# Side-chain changes in a minibinder for a Caenorhabditis NR LBD protein

The target is an NR LBD domain-containing protein from Caenorhabditis, named for its nuclear receptor ligand-binding domain. Its site is a mostly helical surface, with many nonpolar side chains and some charged ones. The binder has 65 residues and forms two helices joined by a loop.

Target sequence: MYTAVEFLINLDFMEELELEEKMLLLKNFAAKATLLFSSLRTSRAKSDRLTTPGGHEIVPDFLSTIFNVSLGFLRRIRSLLVNKLNELNITNEEFLLVTVILYCDTGAGALSEYAKDLITSRRTSYTSALFQYCQLTYQQTGLTRFTDLLSLCHVVNRNIEDIQALTTIVKMNMKISECKKLFEDII

Starting binder: SKKKKKLGSLRFLKMRLLFVKEFMEEVGEEILEKSDNPDTKKLAEAILKKYAKIQKKIEKLMDEL

Predicted complex (target, then binder):
């Protein structure tokens, strides 16, 4: 986690963003970052527990009992990205490139049009770098590896959507005023 | 029960907080270490305090049950 934050903050295009826009981009990525690094750690340790770096279980089984959601749904959330990472046997360089592609997301809050254009341009550059890496490293199977690695981006986004769906169920079970602000501040 | 669901919701909300908080604390710490700009440092300090405040609020609500 720490190496990734240092790397992301120090990307050269970050110097072109206003401070508020930097924070919006970083905040928008926080959930994806935690999911990615926790899932990679789980994959490499061959563990069945998905935890934050501090060891807090991300999707505990008690949610099934309390909110009447299936254990199958919770297990899918815990395993979706881990299973994909296992299938890919992803290298550190590939993981870093996928990470920066996911970081360059123009959906973060109220970004200026300048910031959106800059982030889009950098995402294209990082995607091209991933393609060049795959072609150099895997040669004849480079295109297949590239598309497999891009599919990881879709799996991350789907996993975040599933976590958000679970969050919506929880919000529907809470009284609104104070808790709504807490959800808005976190998410 | 109604109380059990509220407690479970607050436990889940705390877990969602910790899911984000650890990353954002690293962000704040990196900014404080590397930046020379006082306004930037104030923002980083505010970010670190924000997540601590949210955690305390959730824990207070849990204790009140």
């Amino acid at each position: 986690m720490y190496t990734a934050v240092e790397f992301l903050i120090n990307l050269d295009f970050m110097e072109e963003l206003e401070l508020e826009e930097k924070m919006l981009l970083l905040k928008n990525f926080a959930a994806k970052a935690t999911l990615l690094f926790s899932s990679l750690r789980t994959s490499r340790a061959k563990s069945d527990r998905l935890t934050t770096p501090g060891g807090h279980e991300i999707v505990p089984d008690f949610l099934s009992t309390i909110f009447n959601v299936s254990l199958g749904f919770l297990r899918r959330i815990r395993s979706l990205l881990v299973n994909k990472l296992n299938e890919l046997n992803i290298t550190n360089e590939e993981f870093l490139l996928v990470t920066v592609i996911l970081y360059c997301d123009t959906g973060a809050g109220a970004l200026s049009e300048y910031a959106k254009d800059l982030i889009t341009s950098r995402r294209t550059s990082y995607t091209s770098a991933l393609f060049q890496y795959c072609q150099l490293t895997y040669q004849q199977t480079g295109l297949t590896r590239f598309t497999d690695l891009l599919s990881l981006c879709h799996v991350v986004n789907r996993n975040i959507e599933d976590i958000q769906a679970l969050t919506t169920i929880v919000k529907m079970n809470m009284k609104i005023s104070e808790c709504k602000k807490l959800f808005e501040d976190i998410i | 029960s109604k109380k059990k669901k509220k407690l479970g919701s607050l436990r889940f909300l705390k877990m969602r907080l910790l899911f984000v908080k650890e990353f954002m604390e690293e962000v704040g710490e990196e900014i404080l270490e590397k930046s020379d700009n006082p306004d930037t440092k104030k923002l980083a300090e505010a970010i670190l305090k924000k997540y601590a405040k949210i955690q305390k609020k959730i824990e207070k609500l849990m204790d009140e049950l």

Every structure and every effect on binding described here is a computational judgment, with no measurement behind it. Each candidate alters the incumbent, the best binder so far, and is compared with it. Changed residues always belong to the binder.

## Glu22 to Gly and Glu26 to Met

In the first helix, Glu22 hydrogen-bonds to target Thr52 and the Gly54 backbone. Glu26 rests against target Met1, Tyr2 and Val5, and hydrogen-bonds to the Tyr2 backbone.

The pair is predicted to improve binding and is carried forward. Gly22 has no lasting contact, while Met26 keeps the same neighbours without the hydrogen bond. Methionine may suit this nonpolar patch better, though neither change is tested alone.

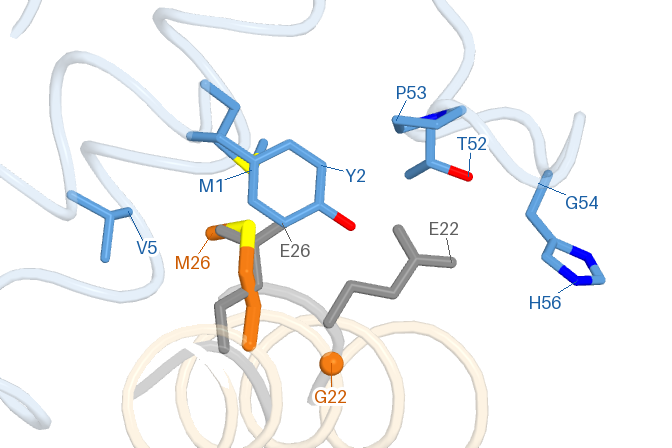
Glu26 to Met and Glu22 to Gly near target Met1, Tyr2, Val5 and Thr52, with old side chains gray, new ones orange and target residues blue. Only one of the repeated predictions is pictured each time, with dashes for its possible hydrogen bonds; some don't hold up in repeat predictions, and the text doesn't count them.

## Asp39 to Ser

Asp39, in the second helix, has no stable contact with the target. Serine here is predicted to impair binding, so aspartate stays. Ser39 only grazes target Leu19. Distant contacts shift, including the loss of those between binder Ser9 and target Val170, but no local cause is apparent.

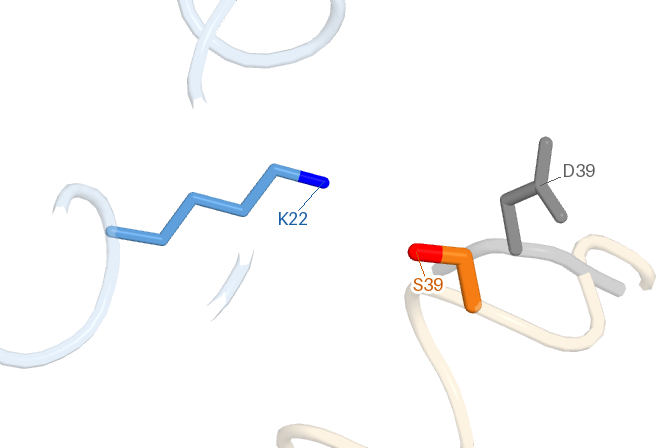
Asp39 to Ser, shown with target Lys22.

## Gly8 to Ala and Ile54 to Tyr

Gly8, in the first helix, lightly brushes target Phe62, Ile66 and Phe67. Ile54, in the second, lies against target Ile186.

Together the changes are predicted to impair binding, and the incumbent stands. Ala8 settles against the residues glycine brushed, while Tyr54 meets target Leu182 instead of Ile186. A cost from the bulky ring might outweigh alanine's closer fit.

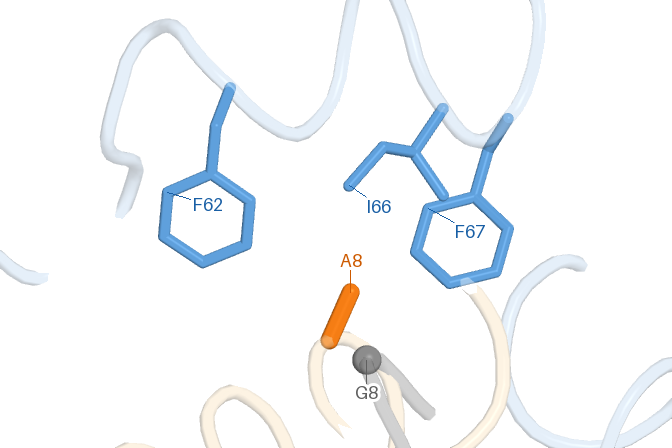
Gly8 to Ala beside target Phe62, Ile66 and Phe67.

## Asp36 to Lys

Asp36 sits in the loop without a regular target partner. Reversing its charge is predicted to impair binding, and the change is dropped. Lys36 finds no partner either, so the contacts offer little explanation.

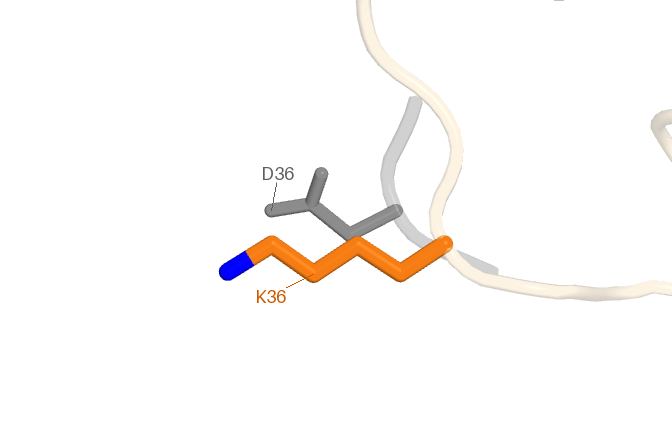
Asp36 to Lys, with the old binder laid onto the new pose and no target residue close enough to draw.

## Phe12 to Val, Met15 to Asn, Tyr51 to Trp and Leu61 to Pro

In the first helix, Phe12 nestles among target Pro60, Phe62, Leu63, Leu166, Thr167 and Val170, and Met15 also touches Pro60. In the second, Tyr51 contacts target Ile186 and hydrogen-bonds to its backbone, while Leu61 meets target Leu182.

This candidate is predicted to impair binding severely and is discarded. It cannot be placed reliably on the target, so its contacts are unknown. Valine may underfill the pocket and proline may disrupt the helix, but the causes cannot be separated.

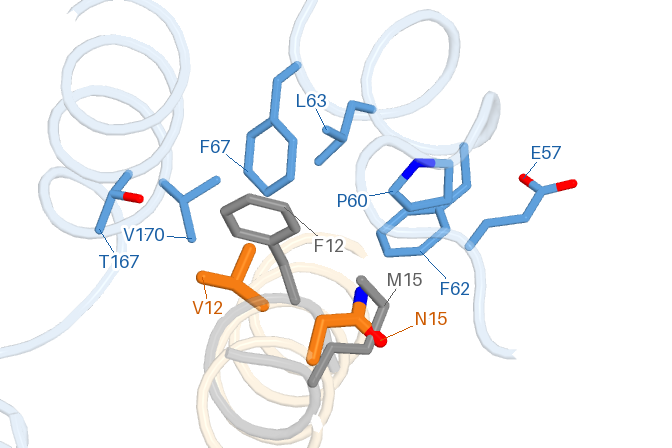
Phe12 to Val and Met15 to Asn, laid onto the earlier design's pose near target Pro60, Phe62, Leu63 and Val170.

## Lys4 to Ile and Phe12 to Leu

Lys4, early in the first helix, just reaches target Ile66. Phe12 occupies the pocket around target Leu63 and Val170.

These changes are predicted to impair binding greatly, and neither is kept. Again there is no trustworthy pose. Losing Phe12 is common to this candidate and the previous one, which suggests that its ring matters.

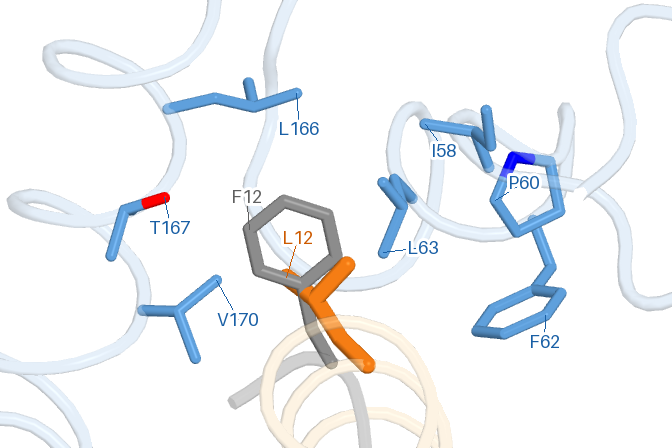
Phe12 to Leu among target Pro60, Phe62, Leu63, Leu166 and Val170.

## Lys57 to Arg

From the second helix, Lys57 makes glancing contact with target Asp185. Arginine is predicted to impair binding, leaving the incumbent in place. Arg57 does form a salt bridge with target Glu178 and lean on Leu182, but binder Ser9 loses target Val170 and binder Phe12 loses target Pro60. Those losses may offset the local gain.

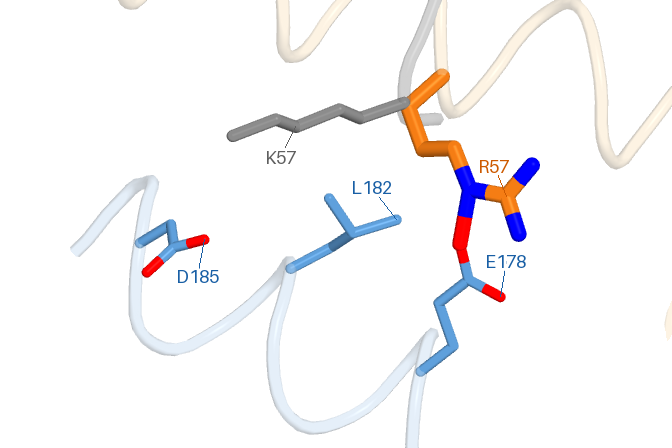
Lys57 to Arg near target Glu178, Leu182 and Asp185.

## Leu10 to Val

Leu10, in the first helix, rests on target Met174. The change is predicted to impair binding, so leucine remains. Val10 leaves that partner and only skims target Cys179. Its shorter reach, or valine's lower preference for helices, could be responsible.

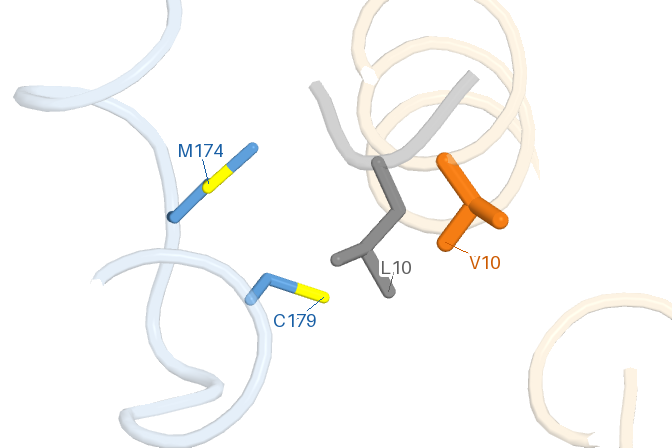
Leu10 to Val beside target Met174 and Cys179.

## Gly8 to Ala, Leu18 to Asp, Asn37 to Ser and Lys57 to Arg

Gly8 brushes target Phe62, Ile66 and Phe67, and Lys57 grazes target Asp185. Neither Leu18 in the first helix nor Asn37 in the loop holds a contact.

The combination is predicted to improve binding and becomes the incumbent. Ala8 fits against the nonpolar patch, Asp18 hydrogen-bonds to target Thr52 and His56, and Arg57 pairs with target Glu178 while touching Leu182. Ser37 remains unengaged. The added contacts may work together, but no single change earns the credit: Ala8 and Arg57 have each appeared in a rejected candidate.

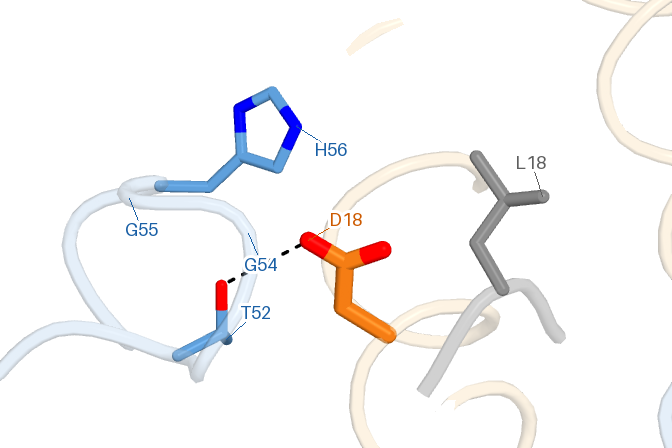
Leu18 to Asp near target Thr52, Gly54, Gly55 and His56.

## Phe19 to Thr, Glu30 to Tyr, Ile47 to Trp and Arg57 to Asn

In the first helix, Phe19 contacts target Ala31, Thr52, Ile58 and Ile163, with a backbone hydrogen bond to Thr34. Binder Glu30 hydrogen-bonds to target Tyr2 and lies against Ile9 and the like-charged Glu6. In the second helix, Ile47 skims target Met23, and Arg57 pairs with target Glu178.

The set is predicted to impair binding and is not retained. Thr19 contacts only target Thr34, and Asn57 disengages. These losses may outweigh Tyr30's new hydrogen bond to target Asn10 and Trp47's packing against target Met23, Leu24 and Lys27.

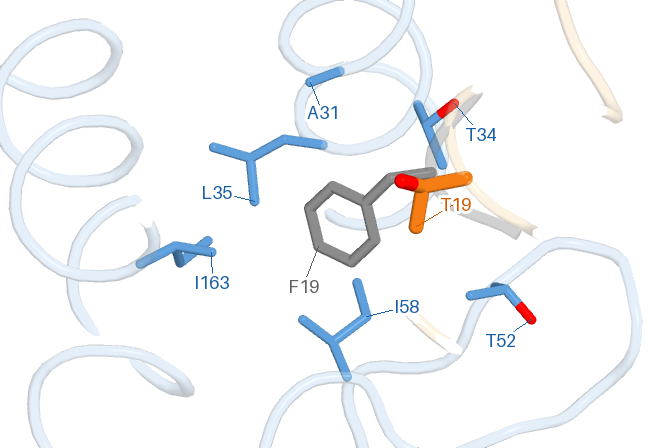
Phe19 to Thr among target Ala31, Thr34, Thr52, Ile58 and Ile163.

## Phe12 to Leu and Ile54 to Val

Phe12 now touches target Leu63, Leu166, Thr167, Val170 and Phe183, while Ile54 meets target Asp185 and Ile186.

Shrinking both is predicted to impair binding sharply, so the incumbent holds. Leu12 no longer reaches target Leu166 or Thr167, and Val54 keeps only target Ile186. Every candidate lacking Phe12 has fared very poorly. The pocket probably favors a large aromatic ring, although that position is never changed alone.

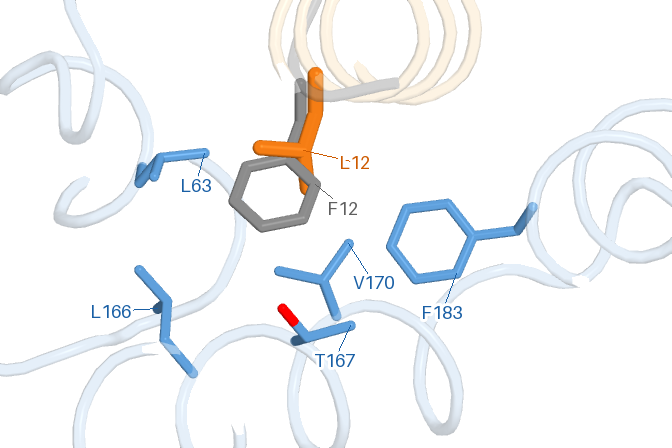
Phe12 to Leu among target Leu63, Leu166, Thr167, Val170 and Phe183.

## Ile54 to Tyr

Ile54 lies against target Asp185 and Ile186. On its own, tyrosine is predicted to impair binding and is rejected. Tyr54 keeps both neighbours, adds target Leu182 and hydrogen-bonds to Asp185. However, binder Lys50 loses its hydrogen bond to the Asp185 backbone, and binder Leu61 leaves target Glu178. The larger ring may unsettle the second helix's fit.

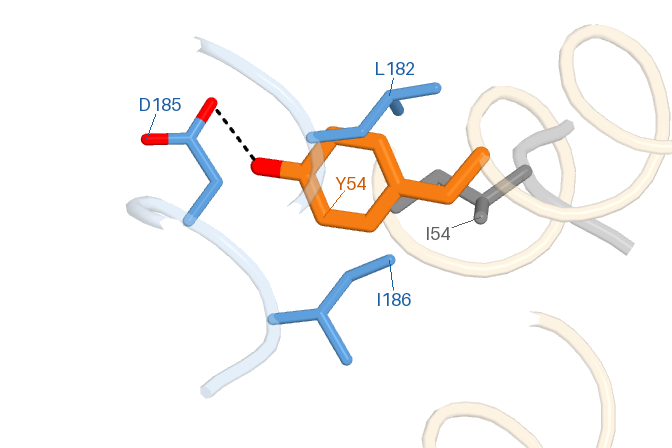
Ile54 to Tyr beside target Leu182, Asp185 and Ile186.

## Leu10 to Met and Val20 to Ala

Along the first helix, Leu10 now only grazes target Cys179, and Val20 sits on target Ala30.

This pair is predicted to impair binding greatly and is set aside. Met10 makes fuller contact with target Cys179, whereas Ala20 scarcely reaches target Ala30. A gap left by the missing valine is a plausible cause, though methionine may contribute.

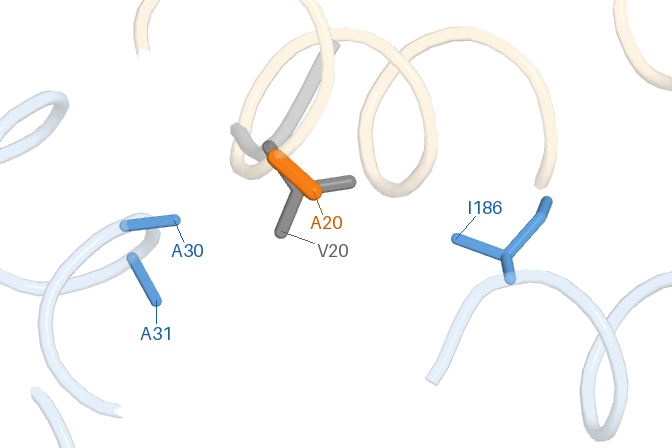
Val20 to Ala near target Ala30, Ala31 and Ile186.

## Phe19 to Ile

Phe19 touches target Ala31, Thr52, Ile58 and Ile163, and its backbone hydrogen-bonds to target Thr34.

Isoleucine is predicted to improve binding and joins the incumbent. Ile19 has a smaller footprint, on target Thr34 and Thr52. Meanwhile, binder Leu10 regains target Met174, and binder Phe12 trades target Phe183 for Pro60 and Phe62. A compact nonpolar side chain may let the whole helix seat better.

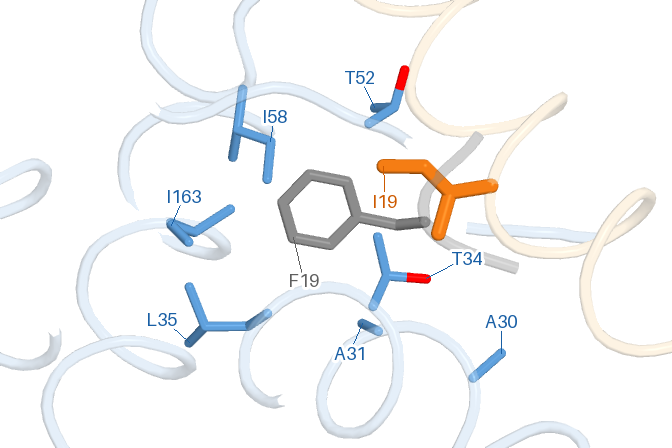
Phe19 to Ile among target Ala31, Thr34, Thr52, Ile58 and Ile163.

## Thr40 to Met

Thr40, early in the second helix, has no persistent target contact in the incumbent. Methionine is predicted to leave binding about the same, so threonine stays. Met40 reaches target Ile9 and Lys22, while binder Phe23 loses target Met1 and Val5. The gains and losses may cancel.

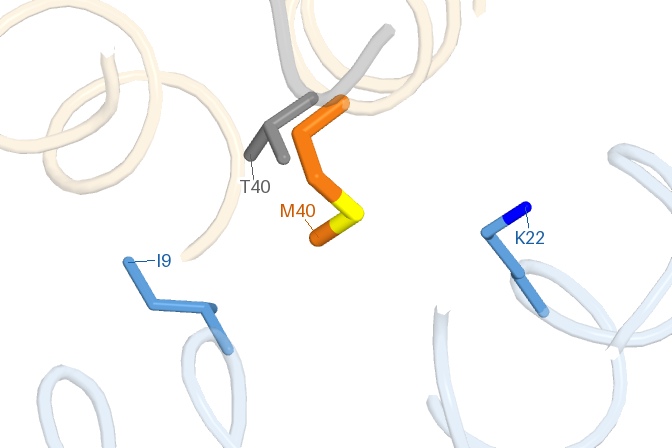
Thr40 to Met beside target Ile9 and Lys22.

## Leu13 to Thr

Leu13, in the first helix, is surrounded by target Val170, Lys171, Met174, Phe183 and Ile187.

This single change is predicted to impair binding severely, and leucine is retained. Thr13 reaches only target Met174 and Phe183. It probably underfills the largely hydrophobic pocket while introducing a hydroxyl group that is costly to bury.

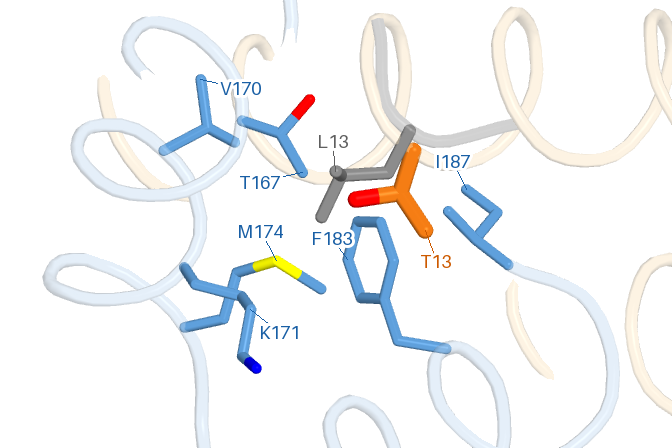
Leu13 to Thr among target Val170, Lys171, Met174, Phe183 and Ile187.

## Val20 to Tyr and Asp39 to Ser

Val20 rests against target Ala30 and Ile186, while Asp39 has no regular partner.

The candidate is predicted to impair binding greatly and is dropped. Tyr20 adds target Ala31 and a hydrogen bond to the Ile187 backbone, and Ser39 hydrogen-bonds to target Glu15. Yet binder Met24 loses target Lys27, and binder Arg57 loses a salt bridge with target Asp185. Together with the alanine result, this suggests that position 20 prefers an intermediate size, though neither replacement is isolated.

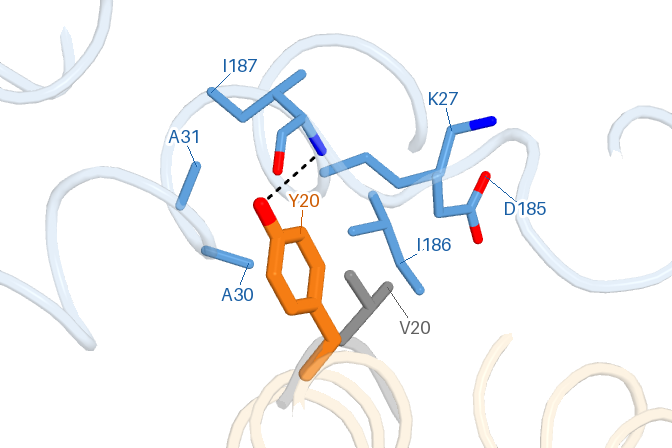
Val20 to Tyr near target Lys27, Ala30, Ala31, Ile186 and Ile187.

## The resulting design

The best design overall is the incumbent established by Phe19 to Ile. It also carries Gly8 to Ala, Leu18 to Asp, Glu22 to Gly, Glu26 to Met, Asn37 to Ser and Lys57 to Arg. Its interface is modelled with confidence, and the changes together are predicted to improve binding greatly over the start.

Final binder: SKKKKKLASLRFLKMRLDIVKGFMEMVGEEILEKSDSPDTKKLAEAILKKYAKIQKRIEKLMDEL

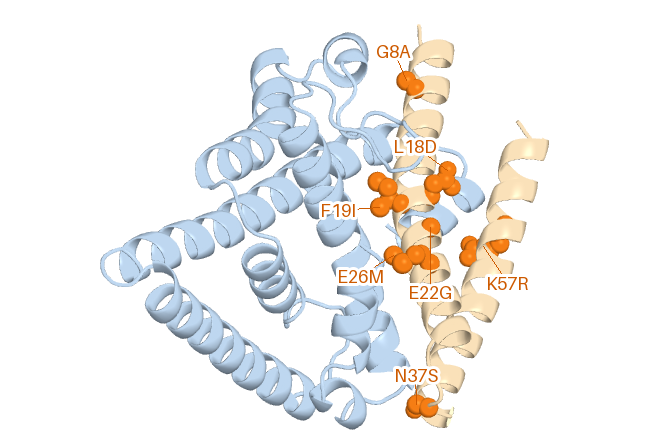
The whole final complex, with the target pale blue, the binder pale orange and side chains that differ from the start as orange spheres.

## What this target wants from a binder

The predictions favor a well-fitted hydrophobic face on the binder's first helix. Leucine at 13 and, with less direct evidence, phenylalanine at 12 anchor it in the pockets around target Val170. Binder position 10 prefers leucine to valine, position 19 prefers isoleucine to phenylalanine, and position 20 appears to need valine's modest bulk against target Ala30. Binder Ala8 and Met26 cover nonpolar patches, although their individual contributions are unresolved. Binder Phe23, Met24 and Val27 extend this face but are untested.

On the second helix, the predictions favor isoleucine over tyrosine at 54, beside target Ile186. Binder Arg57 can pair with target Glu178 or Asp185, but is favored only as part of a combination.

They argue against shrinking the anchors, making position 13 polar, or placing tyrosine at 54 and probably at 20. They also favor keeping binder Asp36 and Asp39 despite their lack of direct partners. A new hydrogen bond or salt bridge does not by itself improve predicted binding, so each should be weighed against what the rest of the interface loses.